Designing a nanobody against an archaeal DUF7718 domain

A phenylalanine on a strand of the target, an archaeal DUF7718 domain-containing protein, was the landmark of this site. Leucines from the CDR2 and CDR3 loops of the starting nanobody converged on its ring, with other greasy side chains nearby and charged ones around the edge. All structures and binding outcomes described here were computed, and none came from an experiment.

Target sequence: MADRERQQSWSEFLDSKRENILFVRFVFSQDFKSVEEFAVIYVSIMDDKTRQILRYDCSVFEGVHVHQFYKKPLAKKYLKMEKSFDAIEELVRTVREKWAVFLSEFKENRYI

Starting nanobody, 112 residues: EVQLVESGGGLVQAGGSLRLSCVASGITFGLLGMAWYRQPPGNERDWVATILLDIIKYADSVKGRFTVSRDNAKNTLYLQMNSLEPEDTATYYCWDLLNDIWGQGTLVTVSS

This is the structural model for those sequences.
């Protein structure tokens, strides 16, 4: 893709056992002054299987929303956030602070 | 848009080896969260292996025989399959967890 220089990503482990991972990806706007797309993704490894627990994302055509895979039934909600680095930072902070709560709810709704 | 294309499938005798490739195009984010699944004829899709950052997990049925690796310079995920058995006969799929995209599959047939 001609726009690969506008793409950035990183990841971090949320726990010492390295079973819970935060992934972040985003695409700069063409002028590199803002964010055009992003995703903030929480993934857990459970019983040797990889589970997506929570995903915040947006695209050029779609506003910021969250996929709450820990809900039953599955939920998608649009958020009143702009496509910005500040939004990414806020969502990252939310996952860092609450990942264990999200995981607990996922296990309750999926492990019965 | 991300696309995944599997290749390297074919007919092989029991005890043989194959290497499958999964080539990603579009926004790949370094293939940081990828998995292999397989679907035996007439059966459900079964998990084979996951590579998540530097963590690699295998299904018990393939441990010691299959190896996952990636080459980020080529945007390619590999599945090295050794000591193949007729029970390994299936269509093999790669999955990009971060983009939630599946490939179209490559057929592996292991004859006795």
């Amino acid at each position: 893709m001609a726009d690969r220089e506008r793409q950035q990503s990183w990841s971090e482990f949320l726990d010492s056992k390295r079973e819970n991972i935060l992934f972040v990806r985003f695409v700069f706007s063409q002028d590199f002054k803002s964010v055009e797309e992003f995703a903030v993704i929480y993934v857990s490894i459970m019983d040797d299987k990889t589970r997506q627990i929570l995903r915040y994302d947006c695209s050029v055509f779609e506003g910021v929303h969250v996929h709450q895979f820990y809900k039953k039934p599955l939920a998608k909600k649009y958020l009143k956030m702009e496509k910005s680095f500040d939004a990414i930072e806020e969502l990252v902070r939310t996952v860092r602070e609450k990942w264990a709560v999200f995981l607990s709810e996922f296990k309750e709704n999926r492990y019965i | 848009e991300v696309q995944l294309v599997e290749s390297g499938g074919g007919l092989v005798q029991a005890g043989g080896s194959l290497r499958l490739s999964c080539v990603a195009s579009g926004i790949t984010f370094g293939l940081l969260g990828m998995a292999w699944y397989r679907q035996p004829p007439g059966n459900e899709r079964d998990w084979v292996a996951t590579i998540l950052l530097d963590i690699i997990k295998y299904a018990d049925s393939v441990k010691g025989r299959f190896t996952v690796s990636r080459d980020n310079a080529k945007n390619t995920l590999y599945l090295q399959m050794n000591s193949l058995e007729p029970e390994d006969t299936a269509t093999y799929y790669c999955w990009d967890l971060l983009n939630d995209i599946w490939g179209q599959g490559t057929l592996v047939t292991v004859s006795s």

Residues are numbered sequentially along each chain, without an antibody numbering scheme. That phenylalanine was the target's Phe23. Each candidate carried one change to the working design, meaning the best nanobody so far, and was compared with it.

The first candidate was L97Y, in CDR3, where the binder's Leu97 rested against the target's Val43. Set against the working design, it was predicted to be a weaker binder. No reliable docking emerged, so the tyrosine's contacts were unknown. A rigid ring with a hydroxyl may have been too bulky or too polar for a spot that suited leucine.

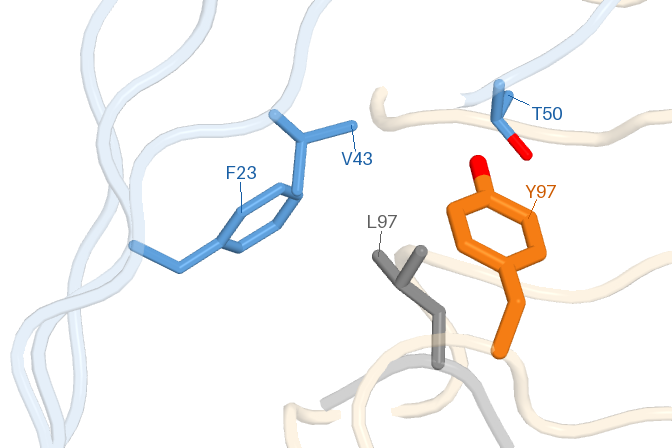
L97Y beside the target's Phe23, Val43 and Thr50, with the old side chain gray, the new one orange and target residues blue. Only one of the repeated predictions is pictured each time, with dashes for its possible hydrogen bonds; only those that persist from model to model count as bonds in the text.

G30R put an arginine in CDR1, replacing a glycine that had no consistent contact with the target. In this variant, the binder's modelled hold was weaker. The complex had no dependable arrangement, and the contacts offered no explanation, though glycine permits backbone shapes that the loop may have needed.

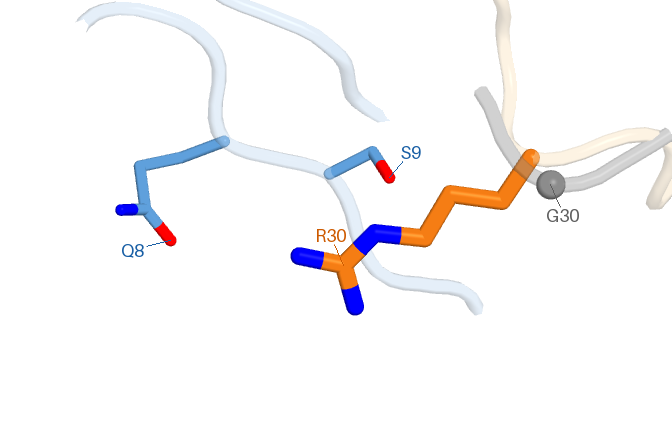
G30R near the target's Gln8 and Ser9.

L98F altered a CDR3 leucine that lay against the target's Phe23 and Ile41 and hydrogen-bonded through its backbone to Arg55. After the change, the binder was predicted to hold on more loosely than the working design. Its position on the target was uncertain. Phenylalanine is also hydrophobic, so the difficulty was probably the size and flat shape of its ring.

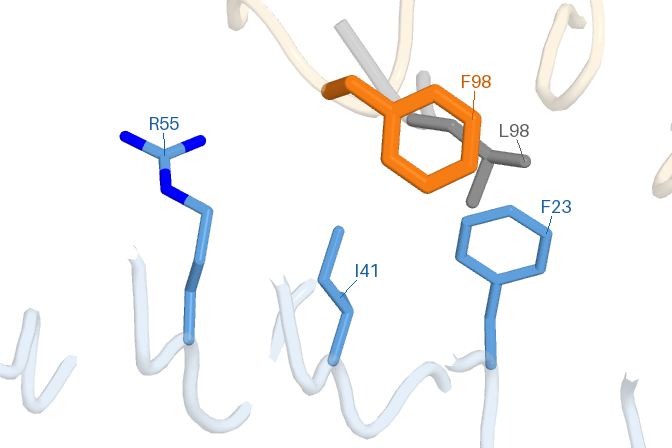
L98F with the target's Phe23, Ile41 and Arg55.

T50V exchanged a hydroxyl for a methyl group in CDR2, where the binder's Thr50 just grazed the target residue that also happens to be Thr50. The change lowered the predicted affinity. No trustworthy complex resulted, and so faint an original contact did little to explain why.

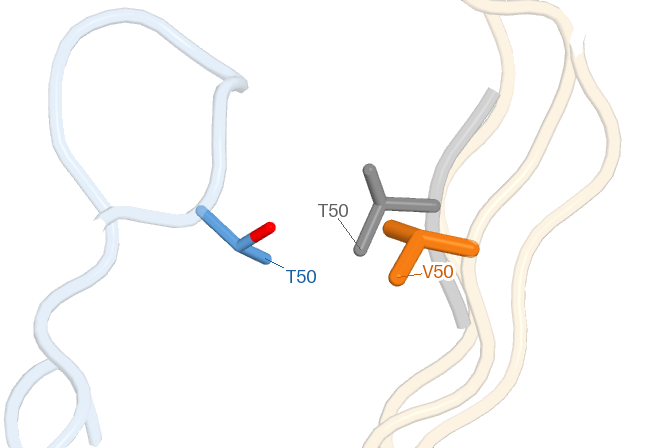
The binder's T50V change opposite the target's Thr50.

D54Q removed the charge from Asp54 in CDR2, which formed a salt bridge with the target's Arg18. Computed binding was weaker than that of the working design. The variant could not be placed with confidence. Glutamine is longer than aspartate and neutral, so losing the attraction to the arginine was a plausible cause.

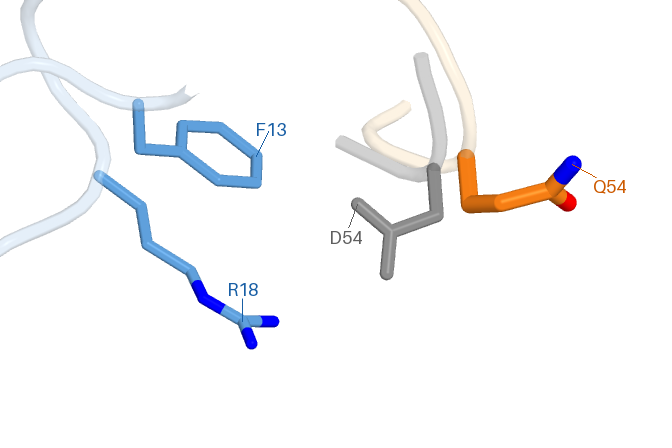
D54Q with the target's Phe13 and Arg18.

G26N replaced another CDR1 glycine with no lasting target contact. This candidate was a weaker binder in the prediction. It had no well-defined docking, and the contacts did not reveal why. The working design was therefore still the starting sequence.

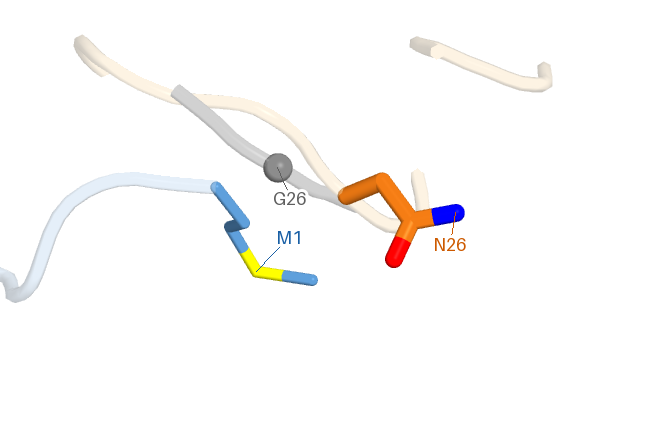
G26N near the target's Met1.

K57N shortened and neutralized Lys57 in CDR2, the salt-bridge partner of the target's Asp48. The binder's predicted hold was much stronger, and this candidate became the working design. Asn57 lay against Asp48, while over in CDR3 Leu98 gained contact with the target's Arg25. Perhaps the shorter side chain let the whole nanobody seat better. A salt bridge exposed to water can be worth less than a good fit.

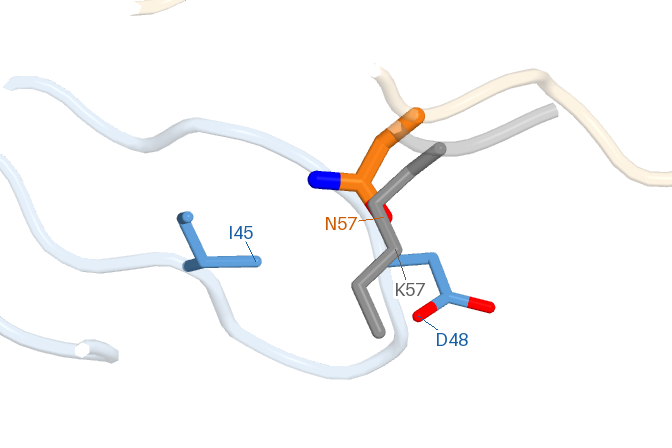
K57N with the target's Ile45 and Asp48.

On that new background, N99Q lengthened Asn99 in CDR3, which only brushed the target's Arg25 and Arg55. The binder was now expected to hold on far more loosely than the working design. No convincing complex was found. The amide was retained, so its extra reach or flexibility may have been at fault, but the contacts could not settle this.

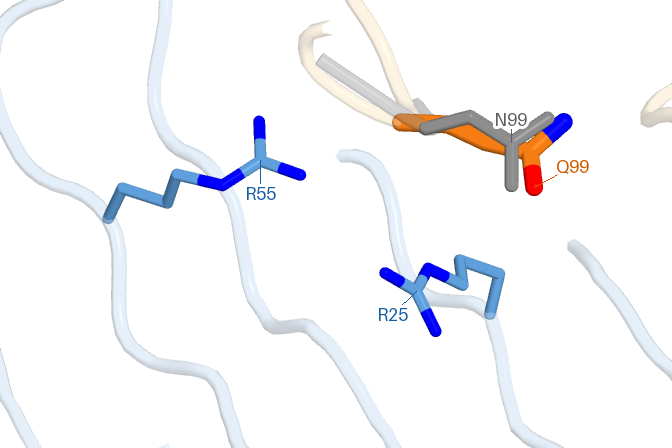
N99Q, laid onto the earlier design's pose, with the target's Arg25 and Arg55.

D54Q was then tried with Asn57 in place, the binder's Asp54 still being paired with the target's Arg18. It greatly reduced the predicted affinity. Gln54 found no stable partner, and its neighbor Leu53 lost contact with the target's Phe13. This suggested that the aspartate helped position the adjoining hydrophobic part of CDR2, in addition to supplying a charge.

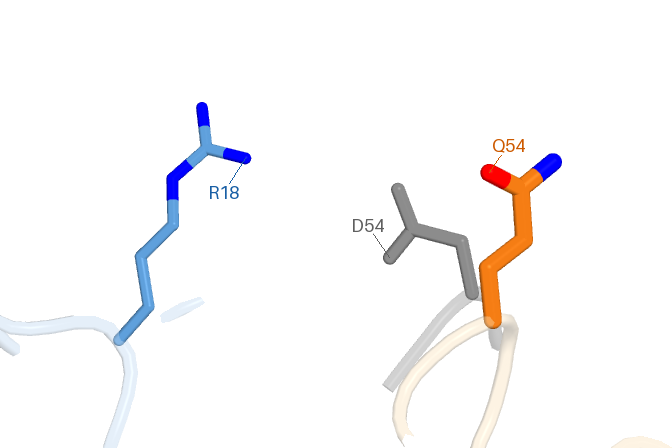
D54Q in the Asn57 background, with the target's Arg18.

N99F placed an aromatic ring where Asn99 lightly touched the target's Arg25 and Arg55. Modelled binding was far stronger than that of the working design, and the change was carried forward alongside K57N. Phe99 settled against Arg25, probably because an aromatic face pairs well with arginine's flat, positive end and its hydrocarbon stem.

CDR1 also shifted its contacts. The backbone of Gly26 gained a hydrogen bond to the target's Gln7, and Thr28 gained both a hydrogen bond and close contact with Glu5, while Ile27 stopped resting on Gln7. Some of the benefit may thus have arisen away from the changed residue.

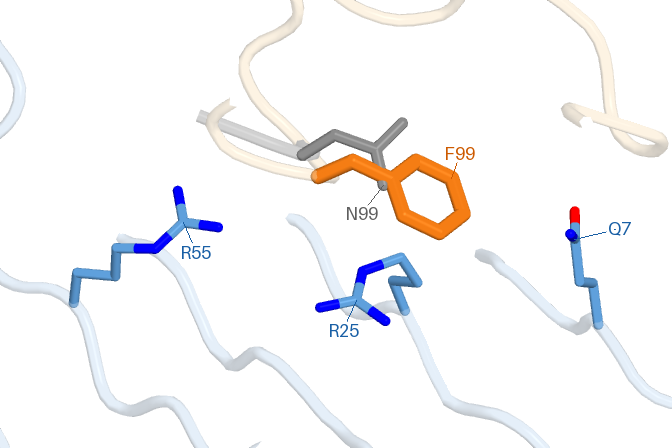
N99F with the target's Gln7, Arg25 and Arg55.

F99Y added a hydroxyl to the ring that lay against the target's Arg25. Compared with the working design, this was predicted to be a much weaker binder. No reliable arrangement emerged. Tyrosine can also pair with arginine, so an aromatic ring alone was apparently not enough. The hydroxyl may have lacked room or a hydrogen-bonding partner.

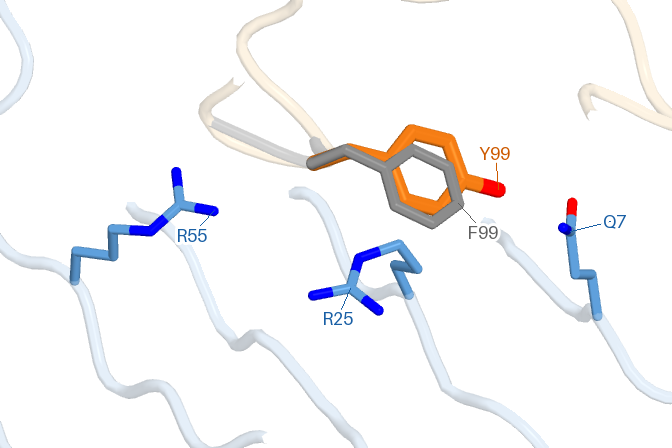
F99Y, laid onto the earlier design's pose, with the target's Gln7, Arg25 and Arg55.

D100K reversed the charge of Asp100 in CDR3, which leaned on the target's Arg55 but also sat near the like charge of its Asp57. The computed hold was far weaker. The nanobody docked differently, with Lys100 hydrogen-bonding to the backbone of the target's Ser11. A long, positive side chain beside Arg55 probably cost more than it could gain from Asp57.

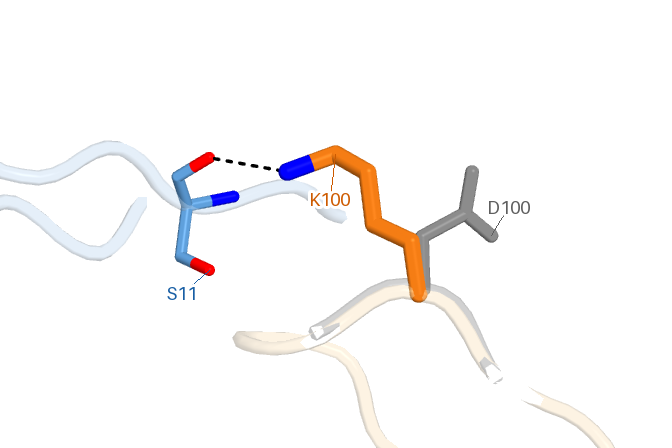
D100K with the target's Ser11, the old binder laid onto the new pose.

D100N neutralized the same aspartate, between the target's Arg55 and Asp57, while keeping its shape. The binder was predicted to hold on about as tightly as the working design, which kept Asp100. Asn100 still lay against Arg55, and the clash of like charges was gone. That relief may have been offset by losing attraction to the arginine, or the negative charge may simply have mattered little.

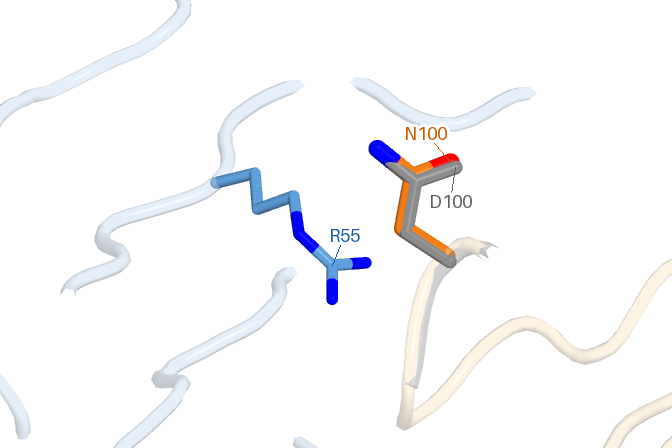
D100N with the target's Arg55.

T28S took a methyl group from Thr28 in CDR1. The threonine nestled against the target's Glu5 and Gln7, hydrogen-bonded to both, and also bonded to Gln7 through its backbone. Predicted affinity was essentially conserved, and the working design stayed as it was. Ser28 kept the hydrogen bonds and the fit against Glu5, losing only the packing on Gln7. The hydroxyl and backbone seemed to do most of the work.

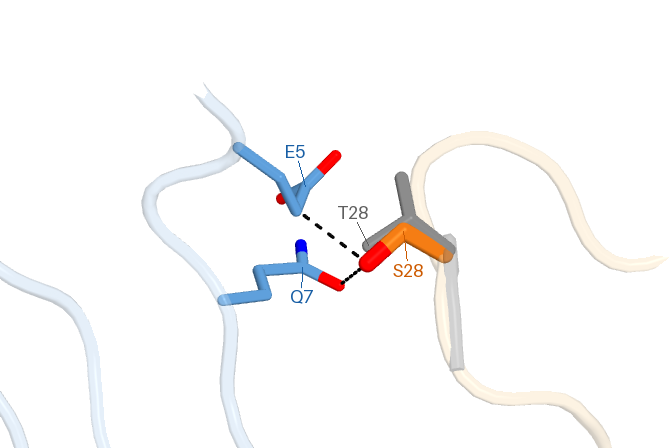
T28S with the target's Glu5 and Gln7.

L97Q made Leu97 polar. By now this leucine touched the target's Phe23, Ile41, Val43 and Gln52, and its backbone hydrogen-bonded to Arg55. Binding was computed to be far weaker than that of the working design. The nanobody took up another position, where Gln97 lay against the target's Ser9 and Trp10, hydrogen-bonding to the serine and to the tryptophan's backbone. An amide was probably costly to bury in the original greasy patch. As with tyrosine earlier, the site seemed to prefer a compact, fully nonpolar side chain.

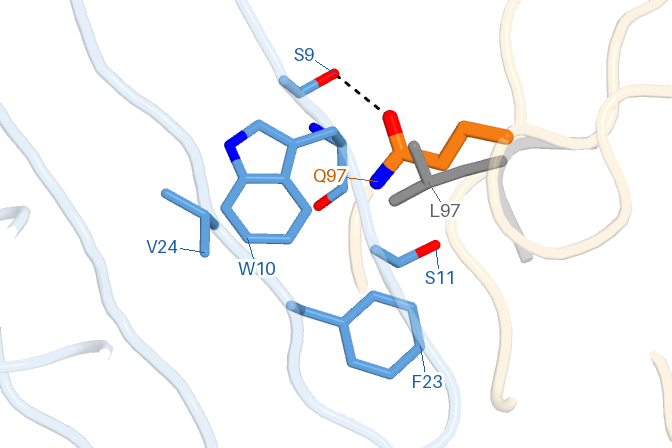
L97Q with the target's Ser9, Trp10, Ser11, Phe23 and Val24, the old binder laid onto the new pose.

I27E introduced a negative charge at Ile27 in CDR1, which now only skimmed the target's Gln7. Set against the working design, it was a much weaker binder by prediction. Glu27 made just glancing contact with the target's Arg4 and Gln7. Meanwhile Gly26 lost its backbone bond to Gln7, and Thr28 lost its hold on Glu5. The isoleucine may have been shaping the loop, or the new charge may have been repelled by Glu5.

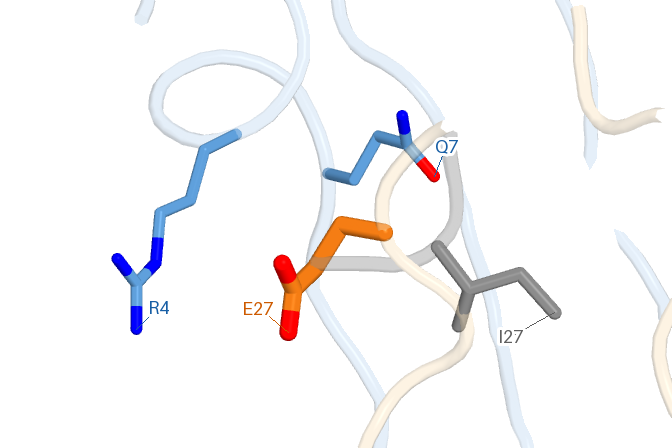
I27E with the target's Arg4 and Gln7.

The best design overall was K57N+N99F. It was predicted to bind far better than the starting nanobody, and its interface was modelled with confidence.

Final nanobody: EVQLVESGGGLVQAGGSLRLSCVASGITFGLLGMAWYRQPPGNERDWVATILLDIINYADSVKGRFTVSRDNAKNTLYLQMNSLEPEDTATYYCWDLLFDIWGQGTLVTVSS

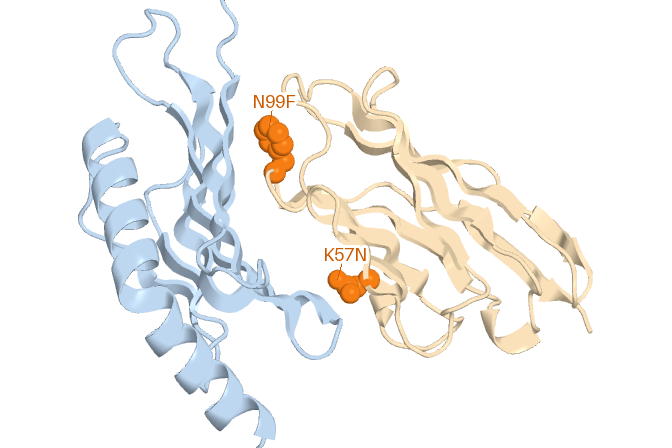
The whole final complex, with the target pale blue, the binder pale orange and the side chains that differ from the start as orange spheres.

For this target, the predictions favored a closely fitted hydrophobic center. The binder's Leu97 and Leu98 met the target's Phe23, with Leu97 also covering Ile41 and Val43, and both bonded to Arg55 through their backbones. In CDR2, Leu52, Leu53 and Ile55 spread over the target's Ile21, Phe23, Phe13 and Ile45, although these positions were never varied. Beside this center, the predictions favored phenylalanine at binder position 99, against Arg25, and a short, neutral asparagine at 57, against Asp48. Binder position 28 accepted either small hydroxyl side chain for bonding to Glu5 and Gln7, and position 100 accepted aspartate or asparagine beside Arg55.

The predictions argued against aromatic rings at binder positions 97 and 98, glutamine at 97 or 99, tyrosine at 99, lysine at 100 and glutamate at 27. They also favored keeping Asp54, although its salt bridge to the target's Arg18 was not among the final complex's steady contacts. The binder's Gly26, Gly30 and Thr50 likewise fared better than the replacements tried on the starting design, so a residue that made little contact was not necessarily free to change.